The binder, a nanobody, covers a surface of the DUF4845 domain-containing protein from Cellvibrionales formed by two helical stretches and the loop joining them. The surface is rich in acidic side chains, with small and nonpolar residues between them and a lysine towards one edge. The structures and binding outcomes described here all come from computation; none has been measured in a laboratory.

Target sequence: MLTGLLRVLPVYLEHRTIVSAMQSVAADYIPGQDHSADVREALRKAWSVNRIAQADVSEVAIDRRRSGVILTLKYQTVFPLIGPIQGVWDFGTVEVDGR

Starting binder sequence: QVQLVESGGGSVQAGGSLRLSCAASGYISDNYFMGWFRQAPGKEREGVAALKLINGKPYYADSVKGRFTVSLDNAKNTVYLQMNSLKPEDTALYYCAAFRVKRGRLFDPSGVKYWGQGTQVTVSA

A model of the two together, with the target as the first chain:
Amino acid sequence: MLTGLLRVLPVYLEHRTIVSAMQSVAADYIPGQDHSADVREALRKAWSVNRIAQADVSEVAIDRRRSGVILTLKYQTVFPLIGPIQGVWDFGTVEVDGR
Amino acid sequence: QVQLVESGGGSVQAGGSLRLSCAASGYISDNYFMGWFRQAPGKEREGVAALKLINGKPYYADSVKGRFTVSLDNAKNTVYLQMNSLKPEDTALYYCAAFRVKRGRLFDPSGVKYWGQGTQVTVSA
């Protein structure tokens, strides 16, 4: 029981880190001057700095709009629960709107 | 508490070059931009050049593109502004700044958290 909670908490905390990283990158987007490659480099750096491993940064979709950027990530992650049993946490769709 | 200290200002003839330095005395989060604003006599303070710290991408005002280069030395926590092909209209007090973007507006003075004291650049004809 308690061991299961200790296995789940790190997964949730990393998810919060992922959302925070996406929010920060979207907030700093400069319309008309930043291209998709600039956004990908910022995301890649944020993943590296925060040591994010449970989601693939290349799967973040970048939608450039006139007034900002929308970042979307759909992912799930597998984590060890007990013995040979694994848990799956489907975080669904994370959408960050920087407009 | 962060302090920004500019250096490298001075007088130069048109067509000349100067290099400004801005040393930061503390930690500045990767969430920030660091760069330069300037204010000529009788004019409002305007943005010149900046770096987005997370990815190092430089940004320039249209009036200085191709002539000025902004760069960062992470080891020295110092931002530089290389100014080439200087014109009399570049004469101004140059301020180092650390700032956040507001609603996609890169050079909004209201988003500046830390200002330097300023260093004078004078370009004579």

Residues are numbered sequentially along each chain, not by an antibody scheme. On the target, Ser24, Ala27 and Asp28 lie in the first helical stretch, Tyr29 to Asp34 in the loop, and Asp38 to Val49 in the second. In the starting model, the binder's CDR2 does much of the work: Lys52 and Lys57 face target acids, Ile54 and Asn55 lie against the second helix, and Tyr59 reaches the loop. CDR1 and CDR3 contribute around Asp28 and Ile30. Each step below is compared with the working design, meaning the best design so far.

Step 1: Lys57Ser

Lys57, in CDR2, forms salt bridges with target Asp34 and Asp38 and hydrogen-bonds to the backbone of Gln33. The binder is changed by Lys57Ser, and what follows for predicted binding is a severe impairment. The working design keeps Lys57. The model does not settle on a placement for the variant, so no new contacts can be described. The likely reason is charge: serine is short and neutral, and cannot pair with the two aspartates.

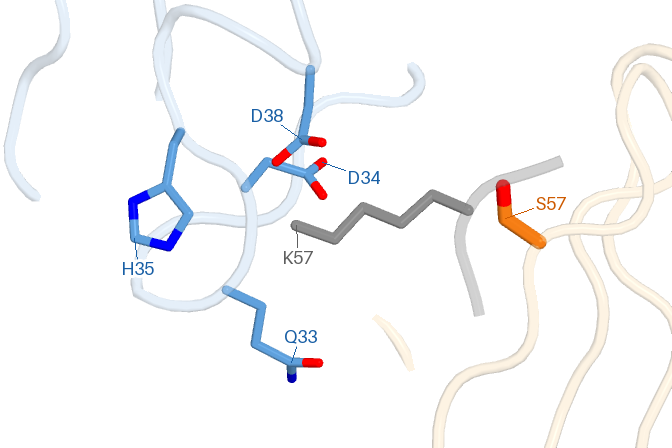
Lys57Ser, with the old side chain in gray, the new one in orange, and target residues Gln33, Asp34, His35 and Asp38 in blue. Here and below, any dashes link polar atoms that lie close in one sampled model; the description keeps to bonds found in a majority of the models.

Step 2: Asp30Leu

Asp30, in CDR1, sits at the rim of the interface, with only a marginal contact to target Val49. If Asp30Leu is tested, it is predicted to come out far ahead of the working design, so it is carried forward. Leu30 is also only marginally in contact with Val49. A nonpolar side chain plausibly suits valine better than a charged one does, but so small a change in contacts does not account for the size of the predicted gain.

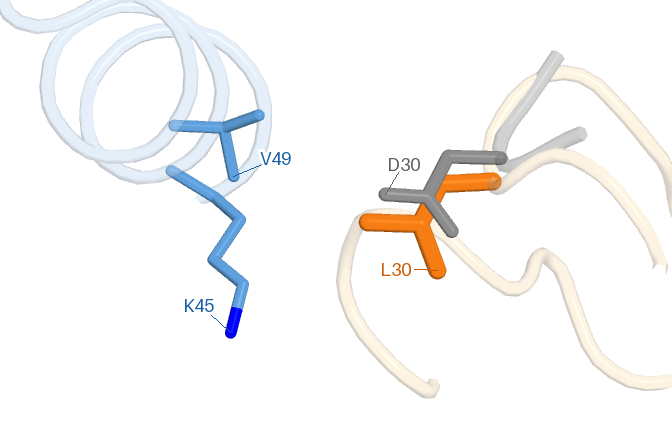
Asp30Leu, drawn with target residues Lys45 and Val49.

Step 3: Ile54Tyr

Ile54, in CDR2, rests against target Ala42 and the side chain of Lys45. Binding-wise, the Ile54Tyr variant is predicted to be badly impaired, and Ile54 stays. Tyr54 still touches Lys45 but loses Ala42. Elsewhere, the binder's Asn31 loses its hydrogen bond to Ser24 and Phe33 its contacts with Asp28 and Ile30, while the backbone of Tyr60 gains a hydrogen bond to Gln33. Tyrosine's bulk is probably hard to accommodate here.

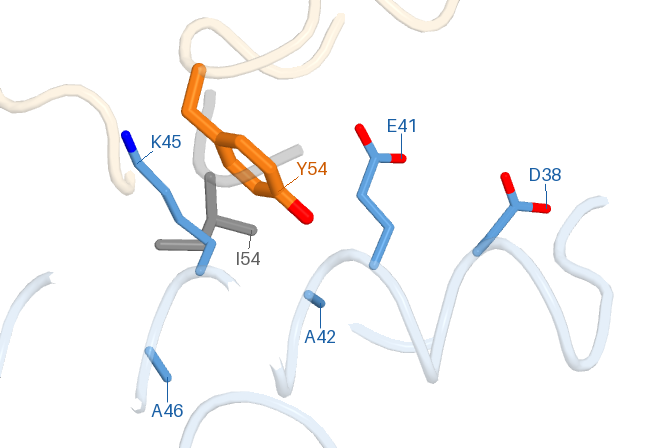
Ile54Tyr, drawn with target residues Asp38, Glu41, Ala42, Lys45 and Ala46.

Step 4: Arg100Tyr

In the working design, Arg100 of CDR3 forms a salt bridge with target Asp28. Flagging Arg100Tyr: by prediction, probably much looser than the working design, which therefore retains Arg100. Tyr100 makes no lasting contact with the target. The simplest inference is that a neutral side chain cannot replace arginine's positive charge beside an aspartate.

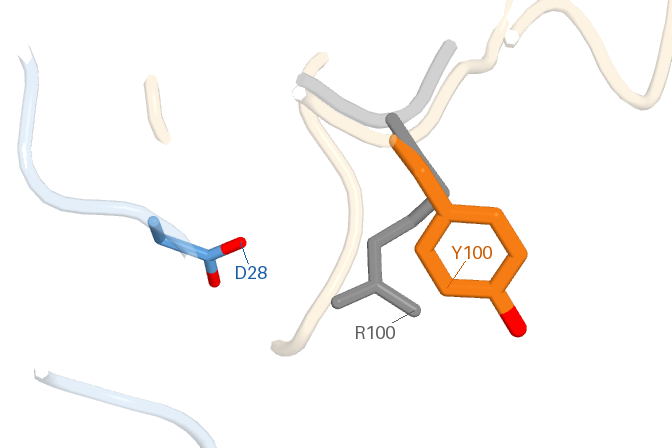
Arg100Tyr, drawn with target residue Asp28.

Step 5: Asn55Thr

Asn55, in CDR2, hydrogen-bonds to the backbone of target Asp38 and lies against Glu41 and Ala42. Introduced into the binder, Asn55Thr gives a predicted affinity that is improved, and the substitution is carried forward. Thr55 keeps its contacts with Glu41 and Ala42 but gives up the hydrogen bond. Leu30 now reaches Val49 more fully, while Ile54 loses Ala42. Threonine's methyl group may suit the alanine better than asparagine's polar amide does.

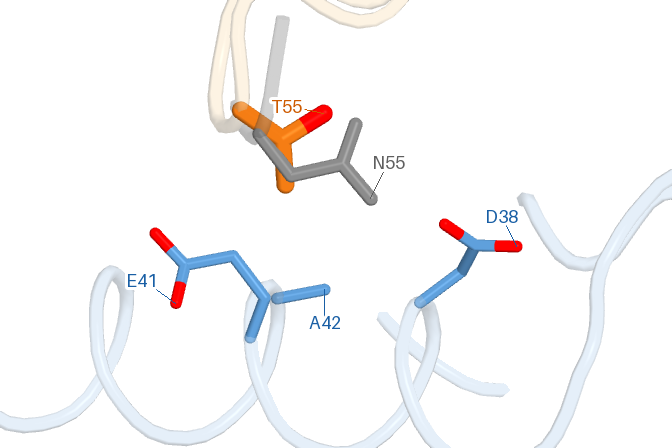
Asn55Thr, drawn with target residues Asp38, Glu41 and Ala42.

Step 6: Ile54Leu

Ile54 now rests mainly on target Lys45. The binder is changed by Ile54Leu, and what follows for predicted binding is no net effect; the working design keeps Ile54. Leu54 touches both Ala42 and Lys45, and Val101 gains Asp28. Against that, Leu30 loses Val49, and the hydrogen bonds from Asn31 to Ser24 and from Lys52 to the backbone of Asp28 disappear. Leucine is similar to isoleucine in size and polarity, which fits the even result.

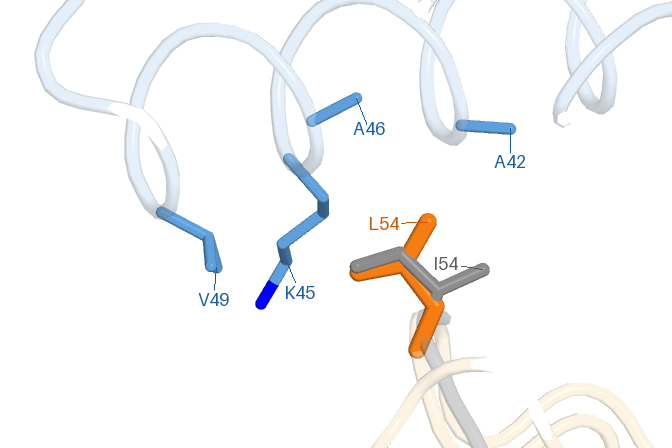
Ile54Leu, drawn with target residues Ala42, Lys45, Ala46 and Val49.

Step 7: Ile54Ala

The same residue, resting on Lys45, is now cut back to a single methyl group. If Ile54Ala is tested, it is predicted to come out behind the working design, so Ile54 remains. Ala54 hardly reaches Lys45. Also lost are the contacts of Leu30 with Val49 and Thr55 with Glu41, and the hydrogen bond from Asn31 to Ser24. Alanine is probably too small to cover this part of the helix.

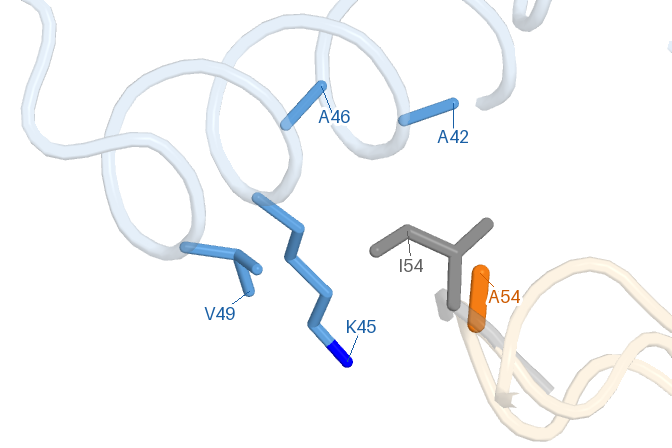
Ile54Ala, drawn with target residues Ala42, Lys45, Ala46 and Val49.

Step 8: Phe33Pro

Phe33, in CDR1, lays its ring against target Asp28 and Ile30. Binding-wise, the Phe33Pro variant is predicted to be severely impaired, and Phe33 is kept. Pro33 holds no stable contact with the target, and Tyr59 loses its packing against Asp34. New contacts from Lys52 to Ile30, Ile54 to Ala46 and Val101 to Asp28 do not make up for this in the prediction. The missing aromatic surface against Ile30 is a likely cause.

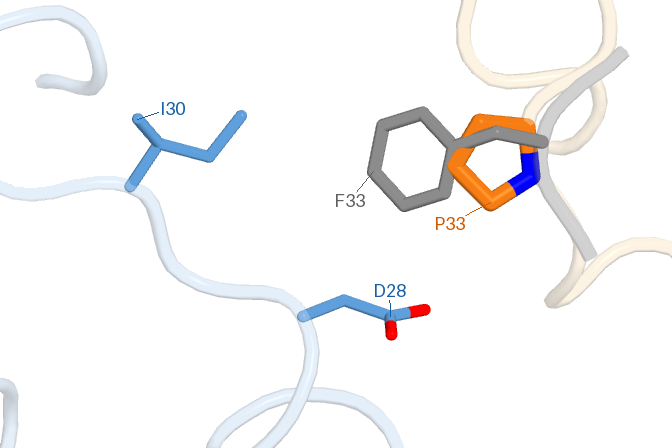
Phe33Pro, drawn with target residues Asp28 and Ile30.

Step 9: Lys102Ile

Lys102, in CDR3, has no stable contact with the target. Flagging Lys102Ile: by prediction, probably indistinguishable from the working design, which stays as it is. Ile102 does not engage the target either, although neighbouring Val101 gains a contact with Asp28. A side chain that touches nothing on the target plausibly has little to lose by changing.

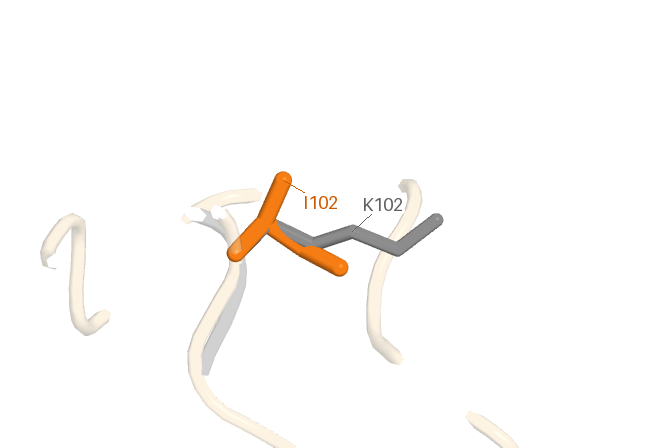
Lys102Ile in CDR3, where no target residue is close enough to be drawn.

Step 10: Tyr59Phe

Tyr59, in CDR2, packs against target Ile30, Gln33 and Asp34, and also hydrogen-bonds to Asp34. Introduced into the binder, Tyr59Phe gives a predicted affinity that is heavily compromised, so Tyr59 stays. Phe59 still packs against Ile30 and Gln33 but no longer engages Asp34, and Leu30 loses Val49. Phenylalanine lacks only the hydroxyl group, so the lost hydrogen bond is the natural suspect.

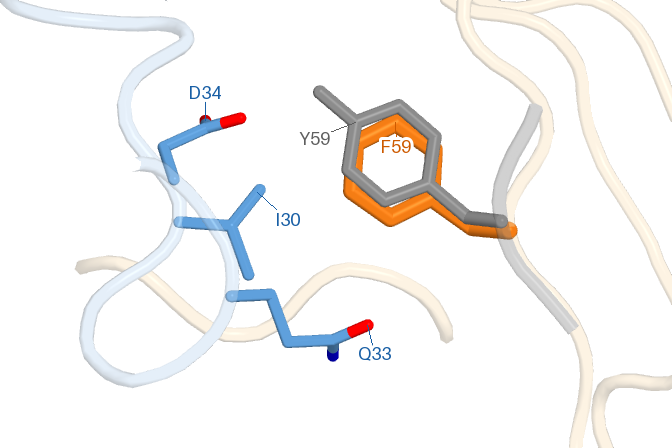
Tyr59Phe, drawn with target residues Ile30, Gln33 and Asp34.

Step 11: Tyr59Leu

Here the same tyrosine, with the same contacts, loses its ring as well as its hydroxyl. The binder is changed by Tyr59Leu, and what follows for predicted binding is impairment; Tyr59 is retained. Leu59 packs only against Gln33, with Ile30 and Asp34 both given up. Leucine can neither hydrogen-bond through its side chain nor offer an aromatic face. The contacts do not explain why the predicted loss is milder than with phenylalanine.

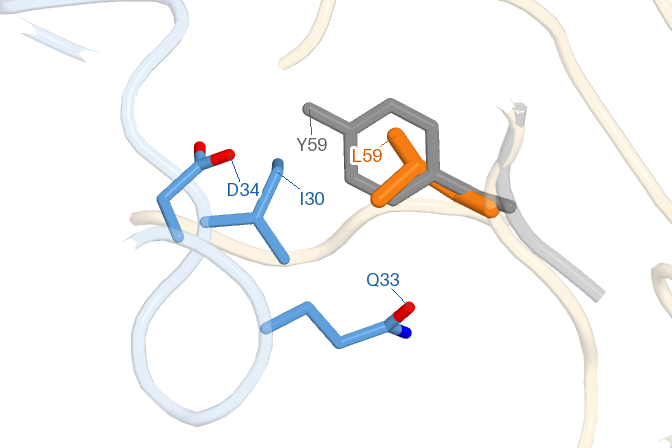
Tyr59Leu, drawn with target residues Ile30, Gln33 and Asp34.

Step 12: Tyr59Arg

Arginine would bring a positive charge to Tyr59's place beside target Asp34. If Tyr59Arg is tested, it is predicted to come out far behind the working design, and Tyr59 is kept. The model offers no dependable placement for this variant, so Arg59's contacts cannot be read. A charge that looks suitable on paper apparently does not replace tyrosine's mix of aromatic surface and hydroxyl.

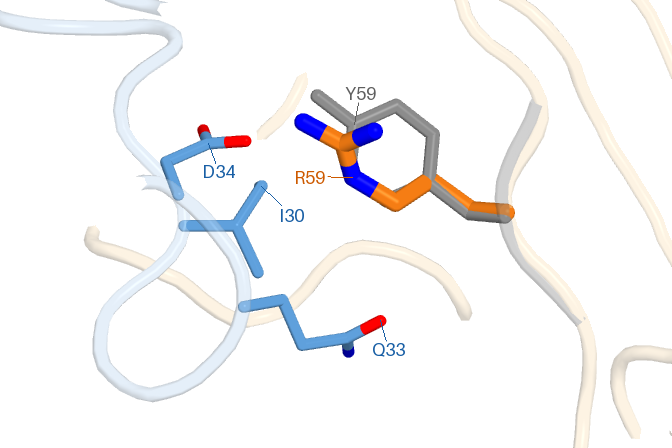
Tyr59Arg, with the variant laid onto the earlier design's pose and target residues Ile30, Gln33 and Asp34 drawn.

Step 13: Thr55Ile

Thr55, introduced earlier in CDR2, lies against target Glu41 and Ala42. Binding-wise, the Thr55Ile variant is predicted to be improved, and it becomes the working design. Ile55 keeps both contacts and adds Asp38, while Ile54 gains Ala46 and Leu30 loses Val49. The larger, fully nonpolar side chain probably covers more of the helix around Ala42.

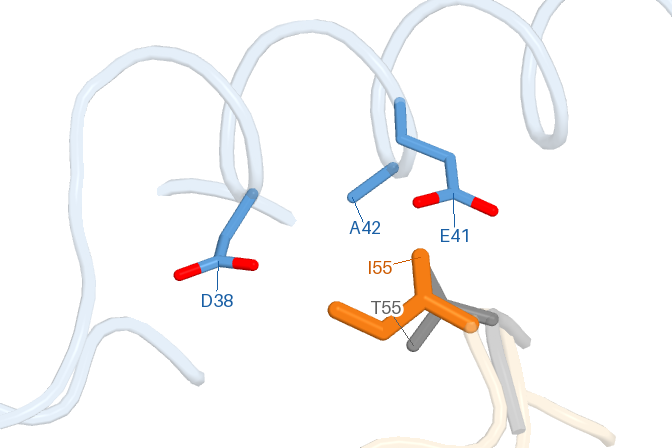
Thr55Ile, drawn with target residues Asp38, Glu41 and Ala42.

Step 14: Lys52Arg

Lys52, in CDR2, forms a salt bridge with target Asp34, packs against Asp28 and hydrogen-bonds to the backbone of Asp28. Flagging Lys52Arg: by prediction, probably looser than the working design, which keeps Lys52. Arg52 preserves the salt bridge and the packing but not the hydrogen bond, and Asn31 loses its bond to Ser24. Arginine's bulkier head group may fit less well, though Ile54Leu lost these same hydrogen bonds at no net predicted cost, so the explanation is incomplete.

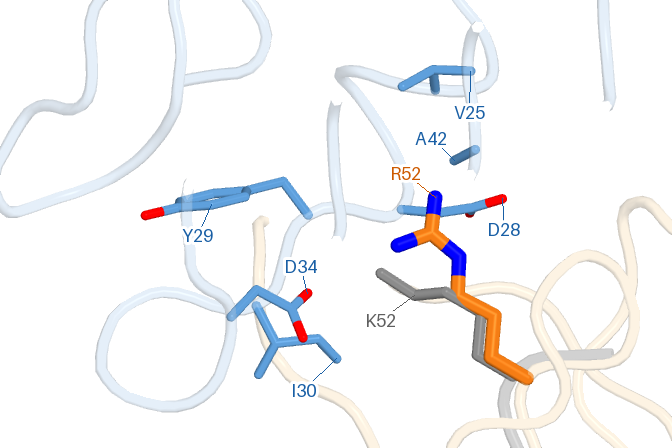
Lys52Arg, drawn with target residues Val25, Asp28, Tyr29, Ile30, Asp34 and Ala42.

Step 15: Asn31Ser

Asn31, in CDR1, hydrogen-bonds to target Ser24. Introduced into the binder, Asn31Ser gives a predicted affinity that is conserved, and the working design is left unchanged. Ser31 makes only faint contact with Ser24 and Asp28. The hydrogen bond to Ser24 therefore seems to contribute little.

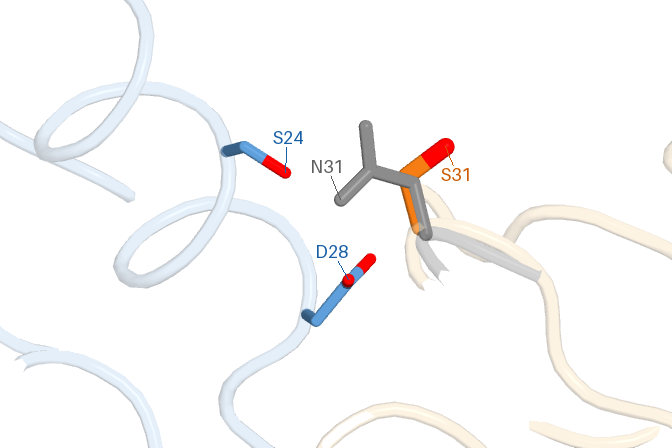
Asn31Ser, drawn with target residues Ser24 and Asp28.

Step 16: Ile55Leu

Ile55 lies against target Asp38, Glu41 and Ala42. The binder is changed by Ile55Leu, and what follows for predicted binding is impairment; Ile55 stays. Leu55 touches the same three residues, and the backbone of Ile54 gains a hydrogen bond to Lys45. The contacts do not explain the loss. The two side chains differ in shape rather than polarity, so fit may matter here.

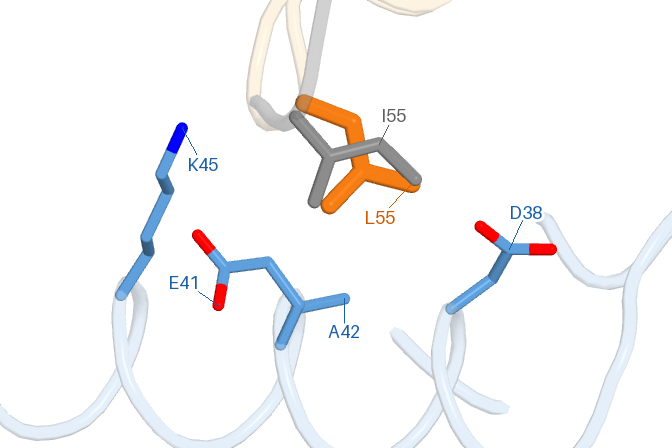
Ile55Leu, drawn with target residues Asp38, Glu41, Ala42 and Lys45.

The resulting design

The best design overall is the one reached with Thr55Ile. It differs from the start by Asp30Leu and Asn55Ile, and is predicted to bind far better.

Final binder sequence: QVQLVESGGGSVQAGGSLRLSCAASGYISLNYFMGWFRQAPGKEREGVAALKLIIGKPYYADSVKGRFTVSLDNAKNTVYLQMNSLKPEDTALYYCAAFRVKRGRLFDPSGVKYWGQGTQVTVSA

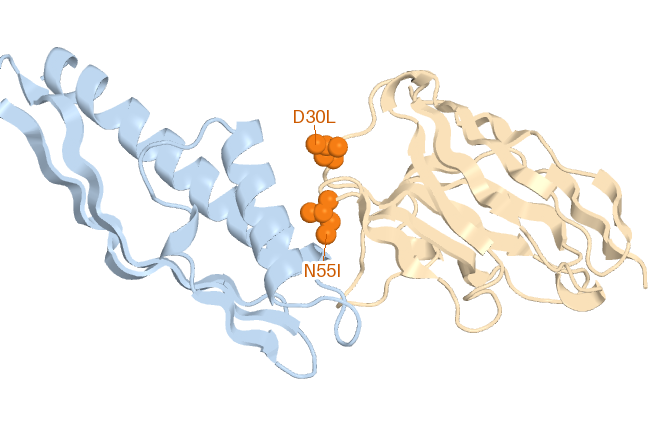
The whole final complex, with the target in pale blue, the binder in pale orange, and the side chains that differ from the start as orange spheres.

What this target wants from a binder

The predictions favor positive charge opposite the target's acids. Lys57 answers Asp34 and Asp38, and Arg100 answers Asp28; the neutral replacements tried at both positions are predicted to cost a great deal. At position 52, lysine is preferred to arginine, so charge is not the whole story.

Against the second helix, nonpolar side chains of the right size do best. Position 54 accepts isoleucine or leucine, while alanine appears too small and tyrosine too large. Position 55 favors isoleucine over threonine, and threonine over asparagine, with leucine also falling short of isoleucine. Around the loop, Phe33 supplies aromatic surface to Ile30 and Asp28, and proline is a poor substitute. Tyr59 seems to need both its ring and its hydroxyl, since phenylalanine, leucine and arginine are all predicted to be worse.

Leucine is strongly favored over aspartate at position 30, though its contacts leave the reason open. Positions 31 and 102 look tolerant of the single change tried at each. What the predictions advise against is removing the charges that face the aspartates, or trading away the side chains that fit closely at positions 33, 55 and 59.